# Editing a minibinder against a DUF6869 protein

The target is a DUF6869 domain-containing protein from Microbulbifer.

Target sequence: MWEFESGDPRRDQYEWVEDIEYEFVYEKPNEALDLILTIMNFSQSNAIKEVLAAGPLEQVLAQHGPKIIERVERLAQEDEKFAGLLGGVWKNSMASDVWVRVQNVWDRSGWDGNA

Starting minibinder: NPFEFFKSEKEEELMKEAAKVLKEIFKEVSKVIDKMSPEEVSSTIKNIAKEKLSKFYPKYERKFKKQ

Backbone model:
């Protein structure tokens, strides 16, 4: 059984969601998704991609999945770069039906660590 | 060549810097987005992201060109 104390790796993950950025994603999910897409398209960094997926993209889906999932599906079907980004998202607190739909459209080839 | 074991101290630092840049971008956008018309939002987002990422990209690409 874990505890959330200073230095806990899961605490670093929660620090992302406790910041001002968390409130922006919560209040303006479509604008947050627009920003996610913009960052994805300007950056070639795998580090940016990993944080983008496990940070704000996962948060948008966790907080607003039912509202945003149709747009996410269209993006993934139309843009293989976005489908690849989506592969780095975790279920977290996401609604189960949203999670199934995410898994149906994502590209895990860059994330499974499989050679 | 296990993937988790390849996250060296330098890779961990890179991940922390990437998170910091992203938080800065989101913070800057959140400050101004309520003050803008819908027409201005897209171009403003692009300008902020481009500025912050261009500072990140040249800085960290030089560190990792020898990969």
């Amino acid at each position: 059984m874990w505890e959330f104390e200073s230095g806990d790796p899961r605490r670093d993950q929660y620090e992302w969601v406790e910041d001002i950025e968390y409130e922006f994603v919560y209040e303006k999910p479509n604008e947050a998704l627009d920003l996610i897409l913009t960052i994805m398209n300007f950056s070639q960094s795998n580090a940016i991609k990993e944080v983008l997926a496990a940070g704000p993209l996962e948060q948008v889906l966790a907080q607003h999945g039912p509202k945003i999932i149709e747009r996410v599906e269209r993006l993934a079907q139309e843009d293989e770069k976005f489908a690849g980004l989506l592969g780095g998202v975790w279920k977290n607190s996401m609604a189960s039906d949203v999670w199934v739909r995410v898994q149906n459209v994502w590209d895990r080839s860059g994330w499974d660590g499989n050679a | 060549n296990p993937f988790e074991f390849f996250k060296s101290e330098k890779e961990e630092e890179l991940m922390k810097e990437a998170a910091k840049v992203l938080k800065e971008i989101f913070k800057e956008v959140s400050k101004v987005i309520d003050k803008m018309s819908p027409e201005e939002v897209s171009s403003t987002i692009k300008n902020i992201a481009k500025e912050k990422l261009s500072k990140f990209y040249p800085k960290y690409e030089r560190k990792f060109k020898k990969q």

Every structure and binding effect described here is a computed prediction that would take experiments to confirm.

## The middle of the binder's first helix

Trial 1 makes the edit L22V, and predicted affinity rises. In the binder's first helix, Leu22 lies against a hydrophobic patch formed by the target's Ile39, Ile48, Val51 and Leu52. Valine gives up Ile39 but keeps the rest. A shorter nonpolar side chain may let the helix sit more comfortably on this patch, although the contacts alone don't explain the gain. The Val22 design becomes the parent sequence, on which the next edits are made.

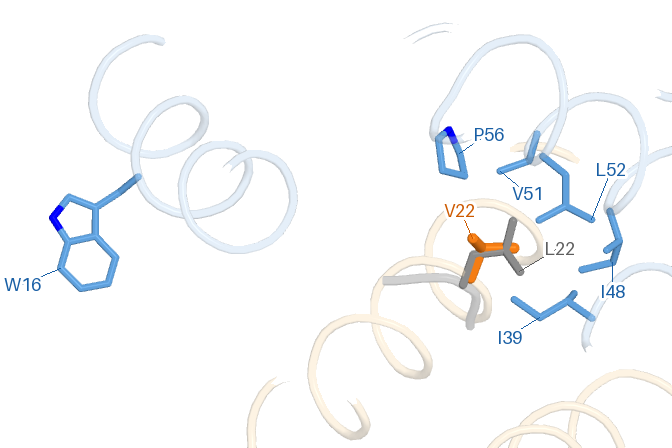
L22V beside the target's Ile39, Ile48, Val51 and Leu52, with the old side chain in gray, the new one in orange and target residues in blue. In every panel, a dashed line is a polar contact in that particular model; a bond that most other predictions lack is treated as absent in the text.

Trial 2, V29A, is predicted to be deleterious. Two turns further along the same helix, Val29 spans the target's Phe24 and Leu35, while alanine reaches only Phe24. Removing the branches of valine probably leaves a gap over Leu35, where nonpolar surfaces had been in contact. The parent sequence keeps Val29.

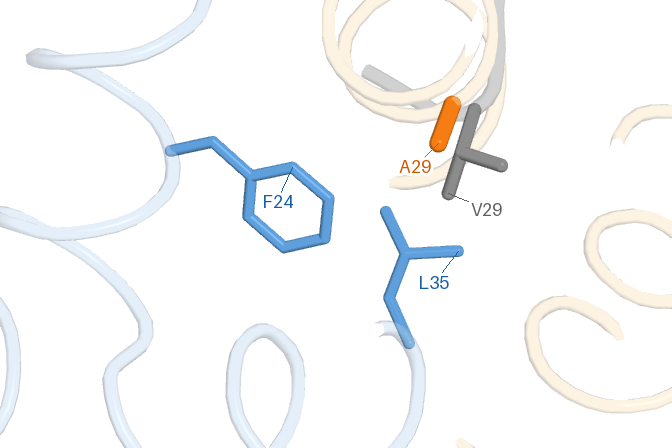
V29A next to the target's Phe24 and Leu35.

## Along the second helix

In trial 3, K46A is predicted to be neutral. Lys46, in the binder's second helix, rests on the target's Phe42, and alanine still touches that ring. Elsewhere, the binder's Leu53 picks up a contact with the target's Ser43. Neither the length nor the charge of lysine seems essential here, but the edit offers no advantage and is not carried forward.

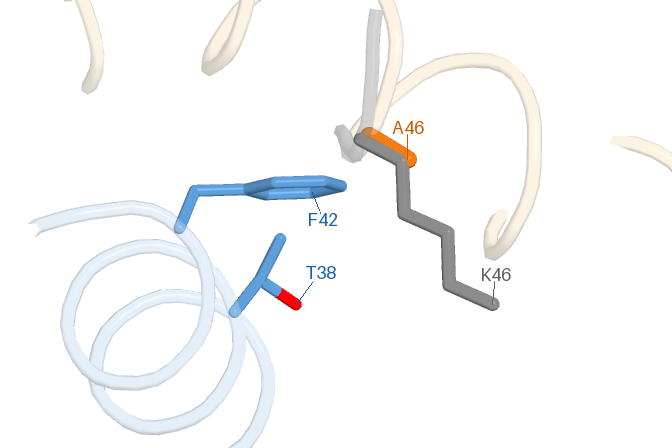
K46A with the target's Thr38 and Phe42.

Trial 4 brings F64S, which is predicted to be tolerated. Position 64 lies near the binder's C-terminus, and neither the aromatic ring nor the small polar serine makes a lasting contact with the target. A distant contact, between the binder's Lys23 and the target's Glu21, disappears at no apparent cost. The parent sequence stays as it is.

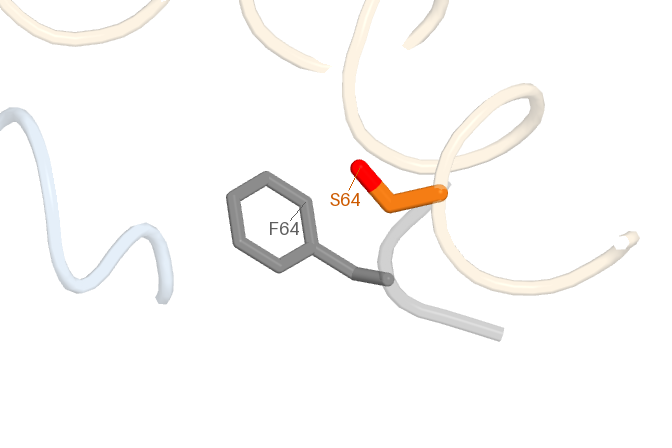
F64S, with the old binder laid onto the new pose and no target residue near enough to be drawn.

## Facing the target's Ala47 and Ile48

Trial 5, A18P, is expected to reduce affinity sharply. Ala18 sits in the binder's first helix against the target's Ala47 and Ile48. Proline touches the same residues, but the binder shifts. Its Leu14 and Met15 lose the target's Ala47, Met15 also loses Glu50, and its Tyr57 settles against the target's Ser45 and Ile48.

Proline is bulkier than alanine and lacks the backbone NH that a helix uses for hydrogen bonding. Crowding or a distorted helix could therefore explain why the preceding turn loses its hold. Ala18 stays.

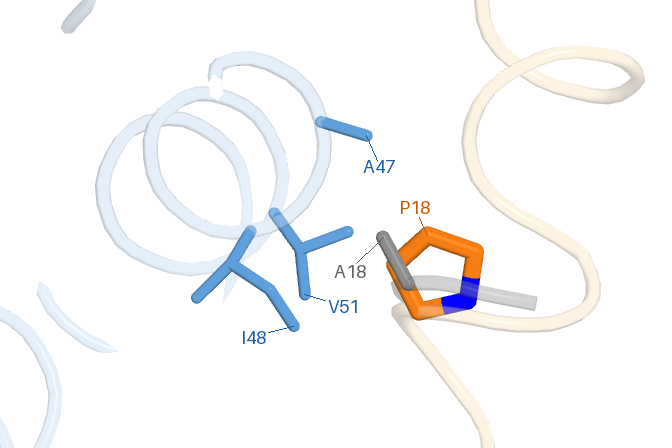
A18P facing the target's Ala47, Ile48 and Val51.

## The binder's N-terminal loop

With E4F in trial 6, predicted affinity is essentially unchanged. Glu4 lies in a loop and has no consistent partner on the target, and phenylalanine finds none either. The pose moves and the binder's Pro2 meets the target's Trp90, to no clear benefit. A large hydrophobic group seems to offer little without a surface to settle on, and the edit is set aside.

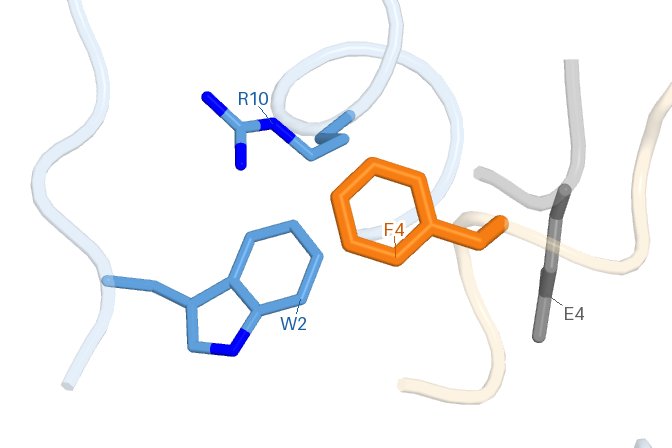
E4F with the target's Trp2 and Arg10.

## Where the two helices meet the hydrophobic patch

Trial 7 tests A18L, and predicted affinity falls steeply. Leucine keeps alanine's contacts with the target's Ala47 and Ile48 and extends to Val51, but the pose changes. The binder's Val22 trades the target's Ile48 and Leu52 for Ile39, and its Lys46 comes away from the target's Phe42. Leucine is well suited to helices, so size is the likelier problem: it appears to push its neighbors out of position. The parent sequence retains alanine.

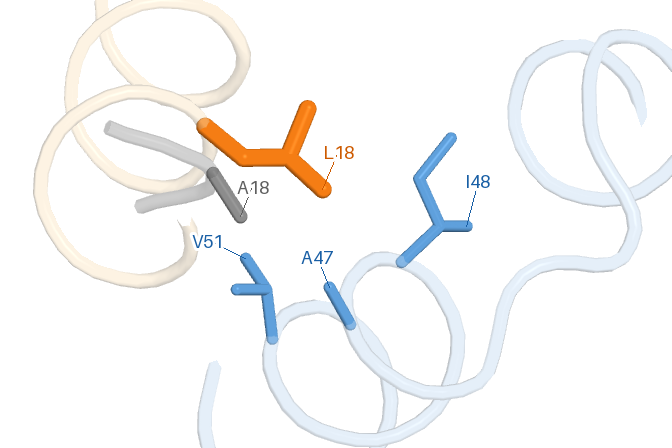
A18L against the target's Ala47, Ile48 and Val51.

A49S, in trial 8, performs about as well as the parent sequence in silico. Ala49 in the second helix only grazes the target's Thr38, Ile39 and Phe42, and serine does the same while also brushing Leu35. In a shifted pose, the binder's Ala19 meets the target's Trp16 and its Leu53 meets Ser43, while its Lys23 leaves Glu21. Such light contact seems to leave room for a small hydroxyl without rewarding it. The edit is not kept.

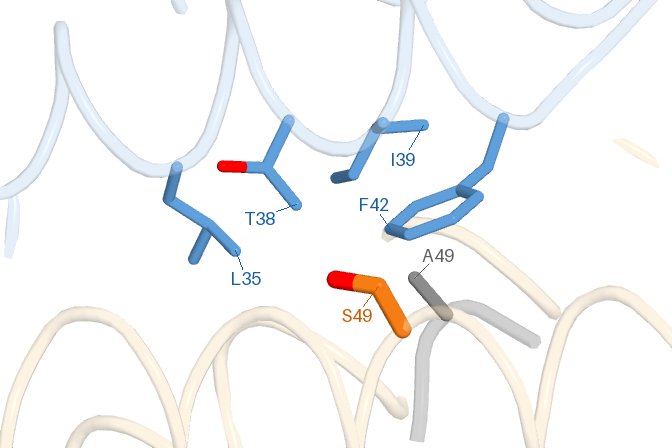
A49S near the target's Leu35, Thr38, Ile39 and Phe42.

## The flanks, at the target's Phe42 and Ala47

Trial 9 introduces K50G, which is predicted to be neutral. In the parent sequence, the binder's Lys50 leans on the target's Phe42. Glycine, with no side chain, hardly reaches it, and the binder's Lys23 again loses the target's Glu21. Lysine's contact with the ring apparently contributes little, even though glycine is also a poor helix former. Lys50 remains.

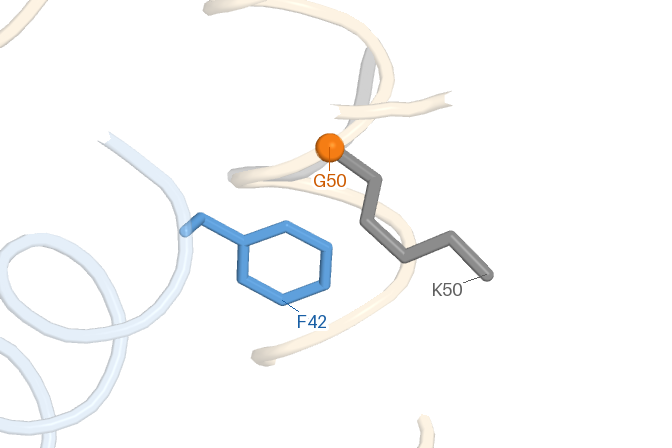
K50G beside the target's Phe42.

The L14E edit of trial 10 is predicted to be tolerated. Leu14, early in the first helix, touches the target's Ala47, and glutamate preserves that contact, while the binder's Lys23 once more parts from the target's Glu21. Accepting a charge suggests an edge position, where the carbon stem of glutamate can lie on the target while its carboxylate stays in water. The parent sequence is unchanged.

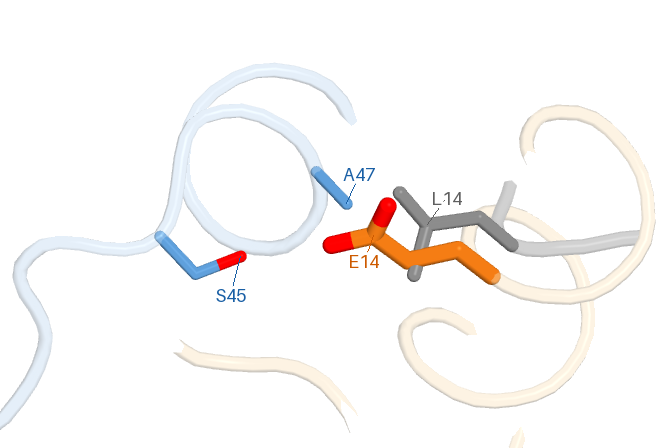
L14E near the target's Ser45 and Ala47.

## The first helix at positions 18 and 26

Trial 11, A18R, is predicted to be severely damaging. Where the binder's Ala18 sits neatly against the target's Ala47 and Ile48, the arginine variant yields no reliable bound structure, so its contacts can't be read. A long, charged side chain is plausibly too much for a tight, nonpolar space. The edit is discarded.

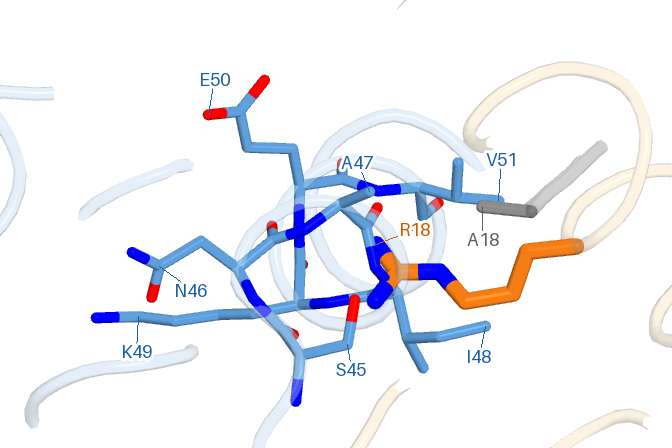
A18R laid onto the earlier design's pose, beside the target's residues Ser45 through Val51.

In trial 12, F26Y underperforms in silico by a wide margin. The binder's Phe26 nestles among the target's Glu21, Phe24, Ala32, Leu35, Ile39 and Pro56. Tyrosine forms a hydrogen bond to the backbone of Ala32 and keeps most of those neighbors, but loses Glu21 and Ile39. The pocket seems closely matched to phenylalanine, and the new bond may not repay the cost of burying a hydroxyl and repositioning the ring. Phe26 is retained.

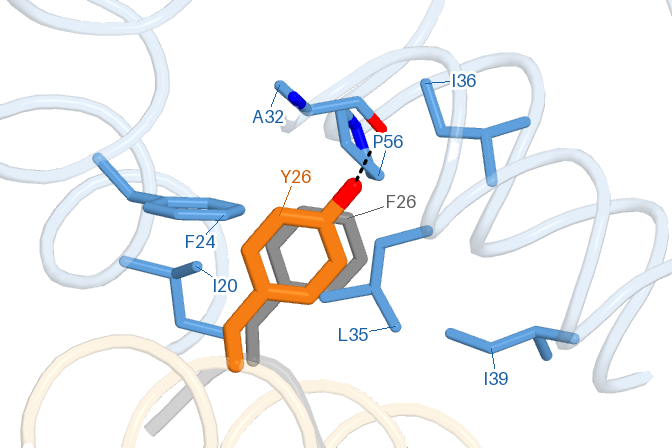
F26Y among the target's Phe24, Ala32, Leu35, Ile39 and Pro56.

## The second helix and the connecting loop

Predicted affinity holds steady with L53I in trial 13. Leu53, in the second helix, covers the target's Ile39 and Phe42, and isoleucine keeps both and adds Ser43. The binder also shifts, bringing its Ala19 to the target's Trp16 and moving its Lys23 from the target's Glu21 to Ile20. The two side chains are equal in size and similarly hydrophobic, which appears to matter more here than where they branch. Leucine stays in the parent sequence.

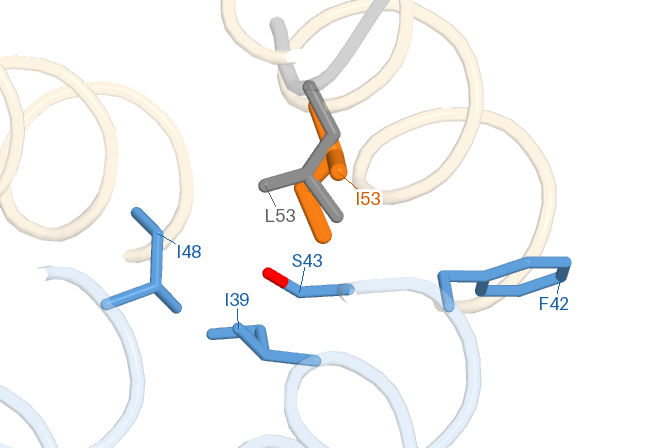
L53I with the target's Ile39, Phe42, Ser43 and Ile48.

Trial 14, I33K, is expected to reduce affinity. From the loop between the binder's helices, Ile33 contacts the target's Phe24, Lys28 and Glu31. Lysine keeps only Phe24, forming no salt bridge with Glu31, and the binder's Lys23 loses the target's Glu21 as well. A flexible lysine probably fills this corner less well than compact isoleucine, and its charge may be unwelcome beside the target's Lys28. It is not adopted.

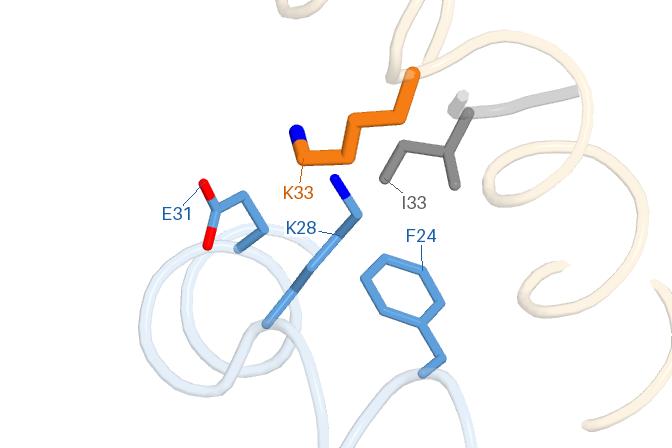
I33K next to the target's Phe24, Lys28 and Glu31.

## The first helix's target-facing side

For A18M, in trial 15, the computed result is a large drop in affinity. Like leucine, methionine adds the target's Val51 to alanine's contacts with Ala47 and Ile48, and the binder is displaced. Its Val22 loses the target's Ile48 and Leu52, and its Phe26 loses Ile39. Even a flexible, nonpolar side chain seems not to fit. Every replacement tried here is larger than alanine, which points to lack of space as the shared cause, and Ala18 stays.

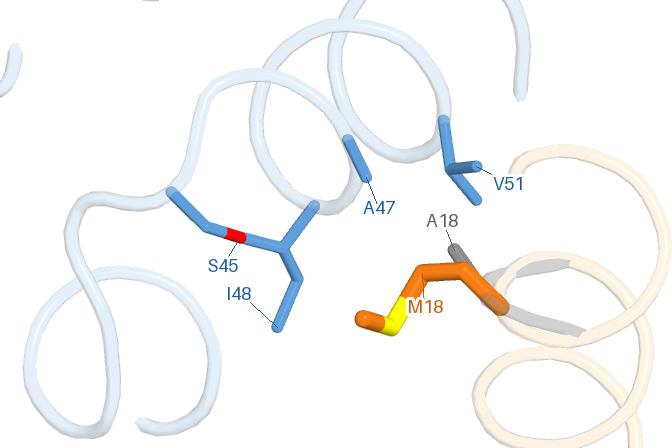
A18M beside the target's Ser45, Ala47, Ile48 and Val51.

Trial 16 makes the edit F26L, which is predicted to be strongly deleterious. The binder's Phe26 reaches across a pocket that includes the target's Phe24, Leu35, Ile39 and Pro56, but with leucine no binding arrangement can be modelled with confidence. Leucine is hydrophobic too, yet smaller and not flat. Together with the tyrosine result, this suggests that the pocket selects for the size and shape of a plain phenyl ring. The parent sequence keeps it.

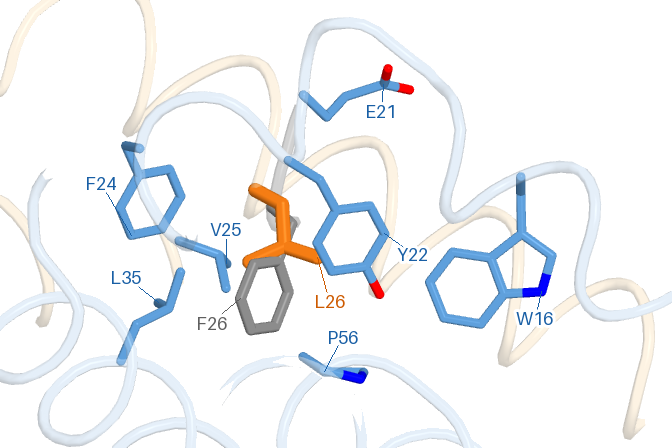
F26L with the target's Trp16, Glu21, Phe24, Val25, Leu35 and Pro56.

A19Y, in trial 17, is predicted to be tolerated. The binder's Ala19 touches the target's Val51, and although the pose shifts, tyrosine has the same partner. Unlike its neighbor at position 18, this site accepts a large side chain, perhaps because the ring can extend toward solvent. With no predicted gain, the edit is left behind.

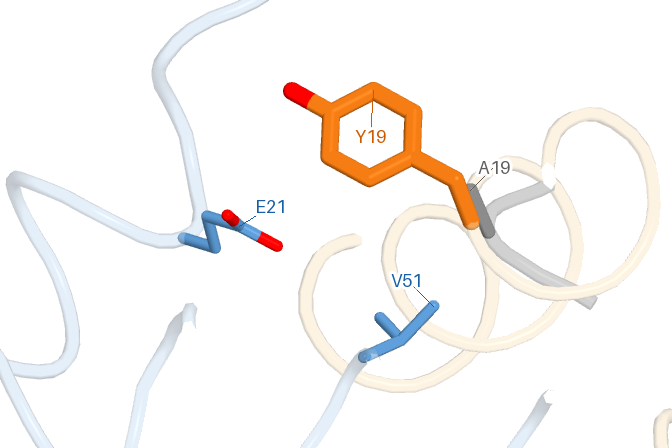
A19Y near the target's Glu21 and Val51.

## The second helix beside the target's Leu35

Trial 18, I45M, outperforms the parent sequence in silico. Ile45, in the second helix, sits on the target's Leu35 and Thr38. Methionine holds on to Leu35, releases Thr38 and reaches Glu31 and Asp34. Its longer, unbranched chain may follow this helical surface more closely, lying along the carbon portions of the acidic residues. Methionine also generally favors helices more than isoleucine does. The edit is carried forward.

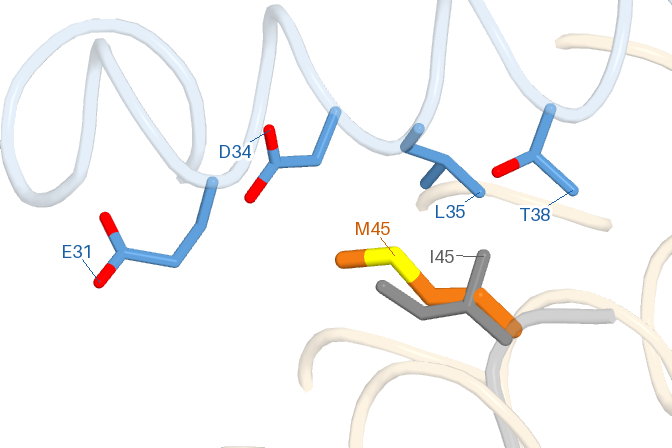
I45M along the target's Glu31, Asp34, Leu35 and Thr38.

## The complex as a whole

The best design combines L22V and I45M. It far outperforms the starting minibinder in silico, and its interface is modelled with confidence.

Final sequence: NPFEFFKSEKEEELMKEAAKVVKEIFKEVSKVIDKMSPEEVSSTMKNIAKEKLSKFYPKYERKFKKQ

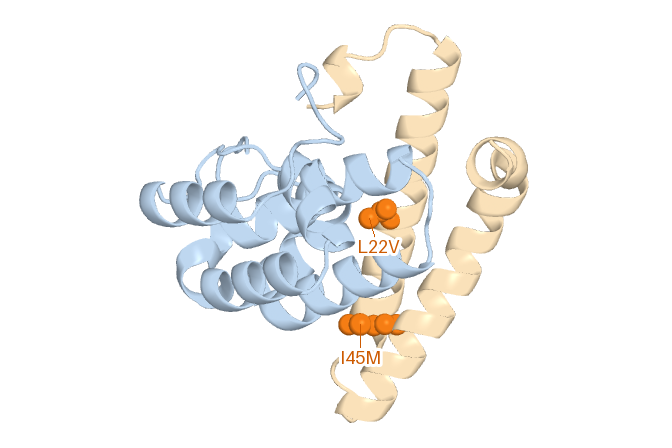
The final complex, with the target in pale blue, the binder in pale orange and the side chains that differ from the start as orange spheres.

## What this target wants from a binder

The predictions favor a closely fitted hydrophobic face on the binder's first helix. Position 18 needs to stay small, with alanine against the target's Ala47 and Ile48. Position 22 prefers valine to leucine over the target's Ile48, Val51 and Leu52. Position 26 calls for phenylalanine in the pocket lined by the target's Phe24, Ala32, Leu35, Ile39 and Pro56. Val29 and, in the loop, Ile33 extend this nonpolar cover around the target's Phe24.

On the second helix, the predictions favor methionine at position 45, along the target's Glu31, Asp34 and Leu35, and accept leucine or isoleucine at 53. The final model also has a salt bridge from the binder's Asp34 to the target's Lys28 and a hydrogen bond from the binder's Tyr57 to the backbone of the target's Gln44, though no trial edits either binder residue. Binder positions 4, 14, 19, 46, 49, 50 and 64 each tolerate the one substitution tried there.

The changes to avoid, by these predictions, are proline or a bulky side chain at 18, tyrosine or leucine at 26, shrinking 29 to alanine and placing lysine at 33. At the center of this interface, a good fit appears to count for more than an added contact or hydrogen bond.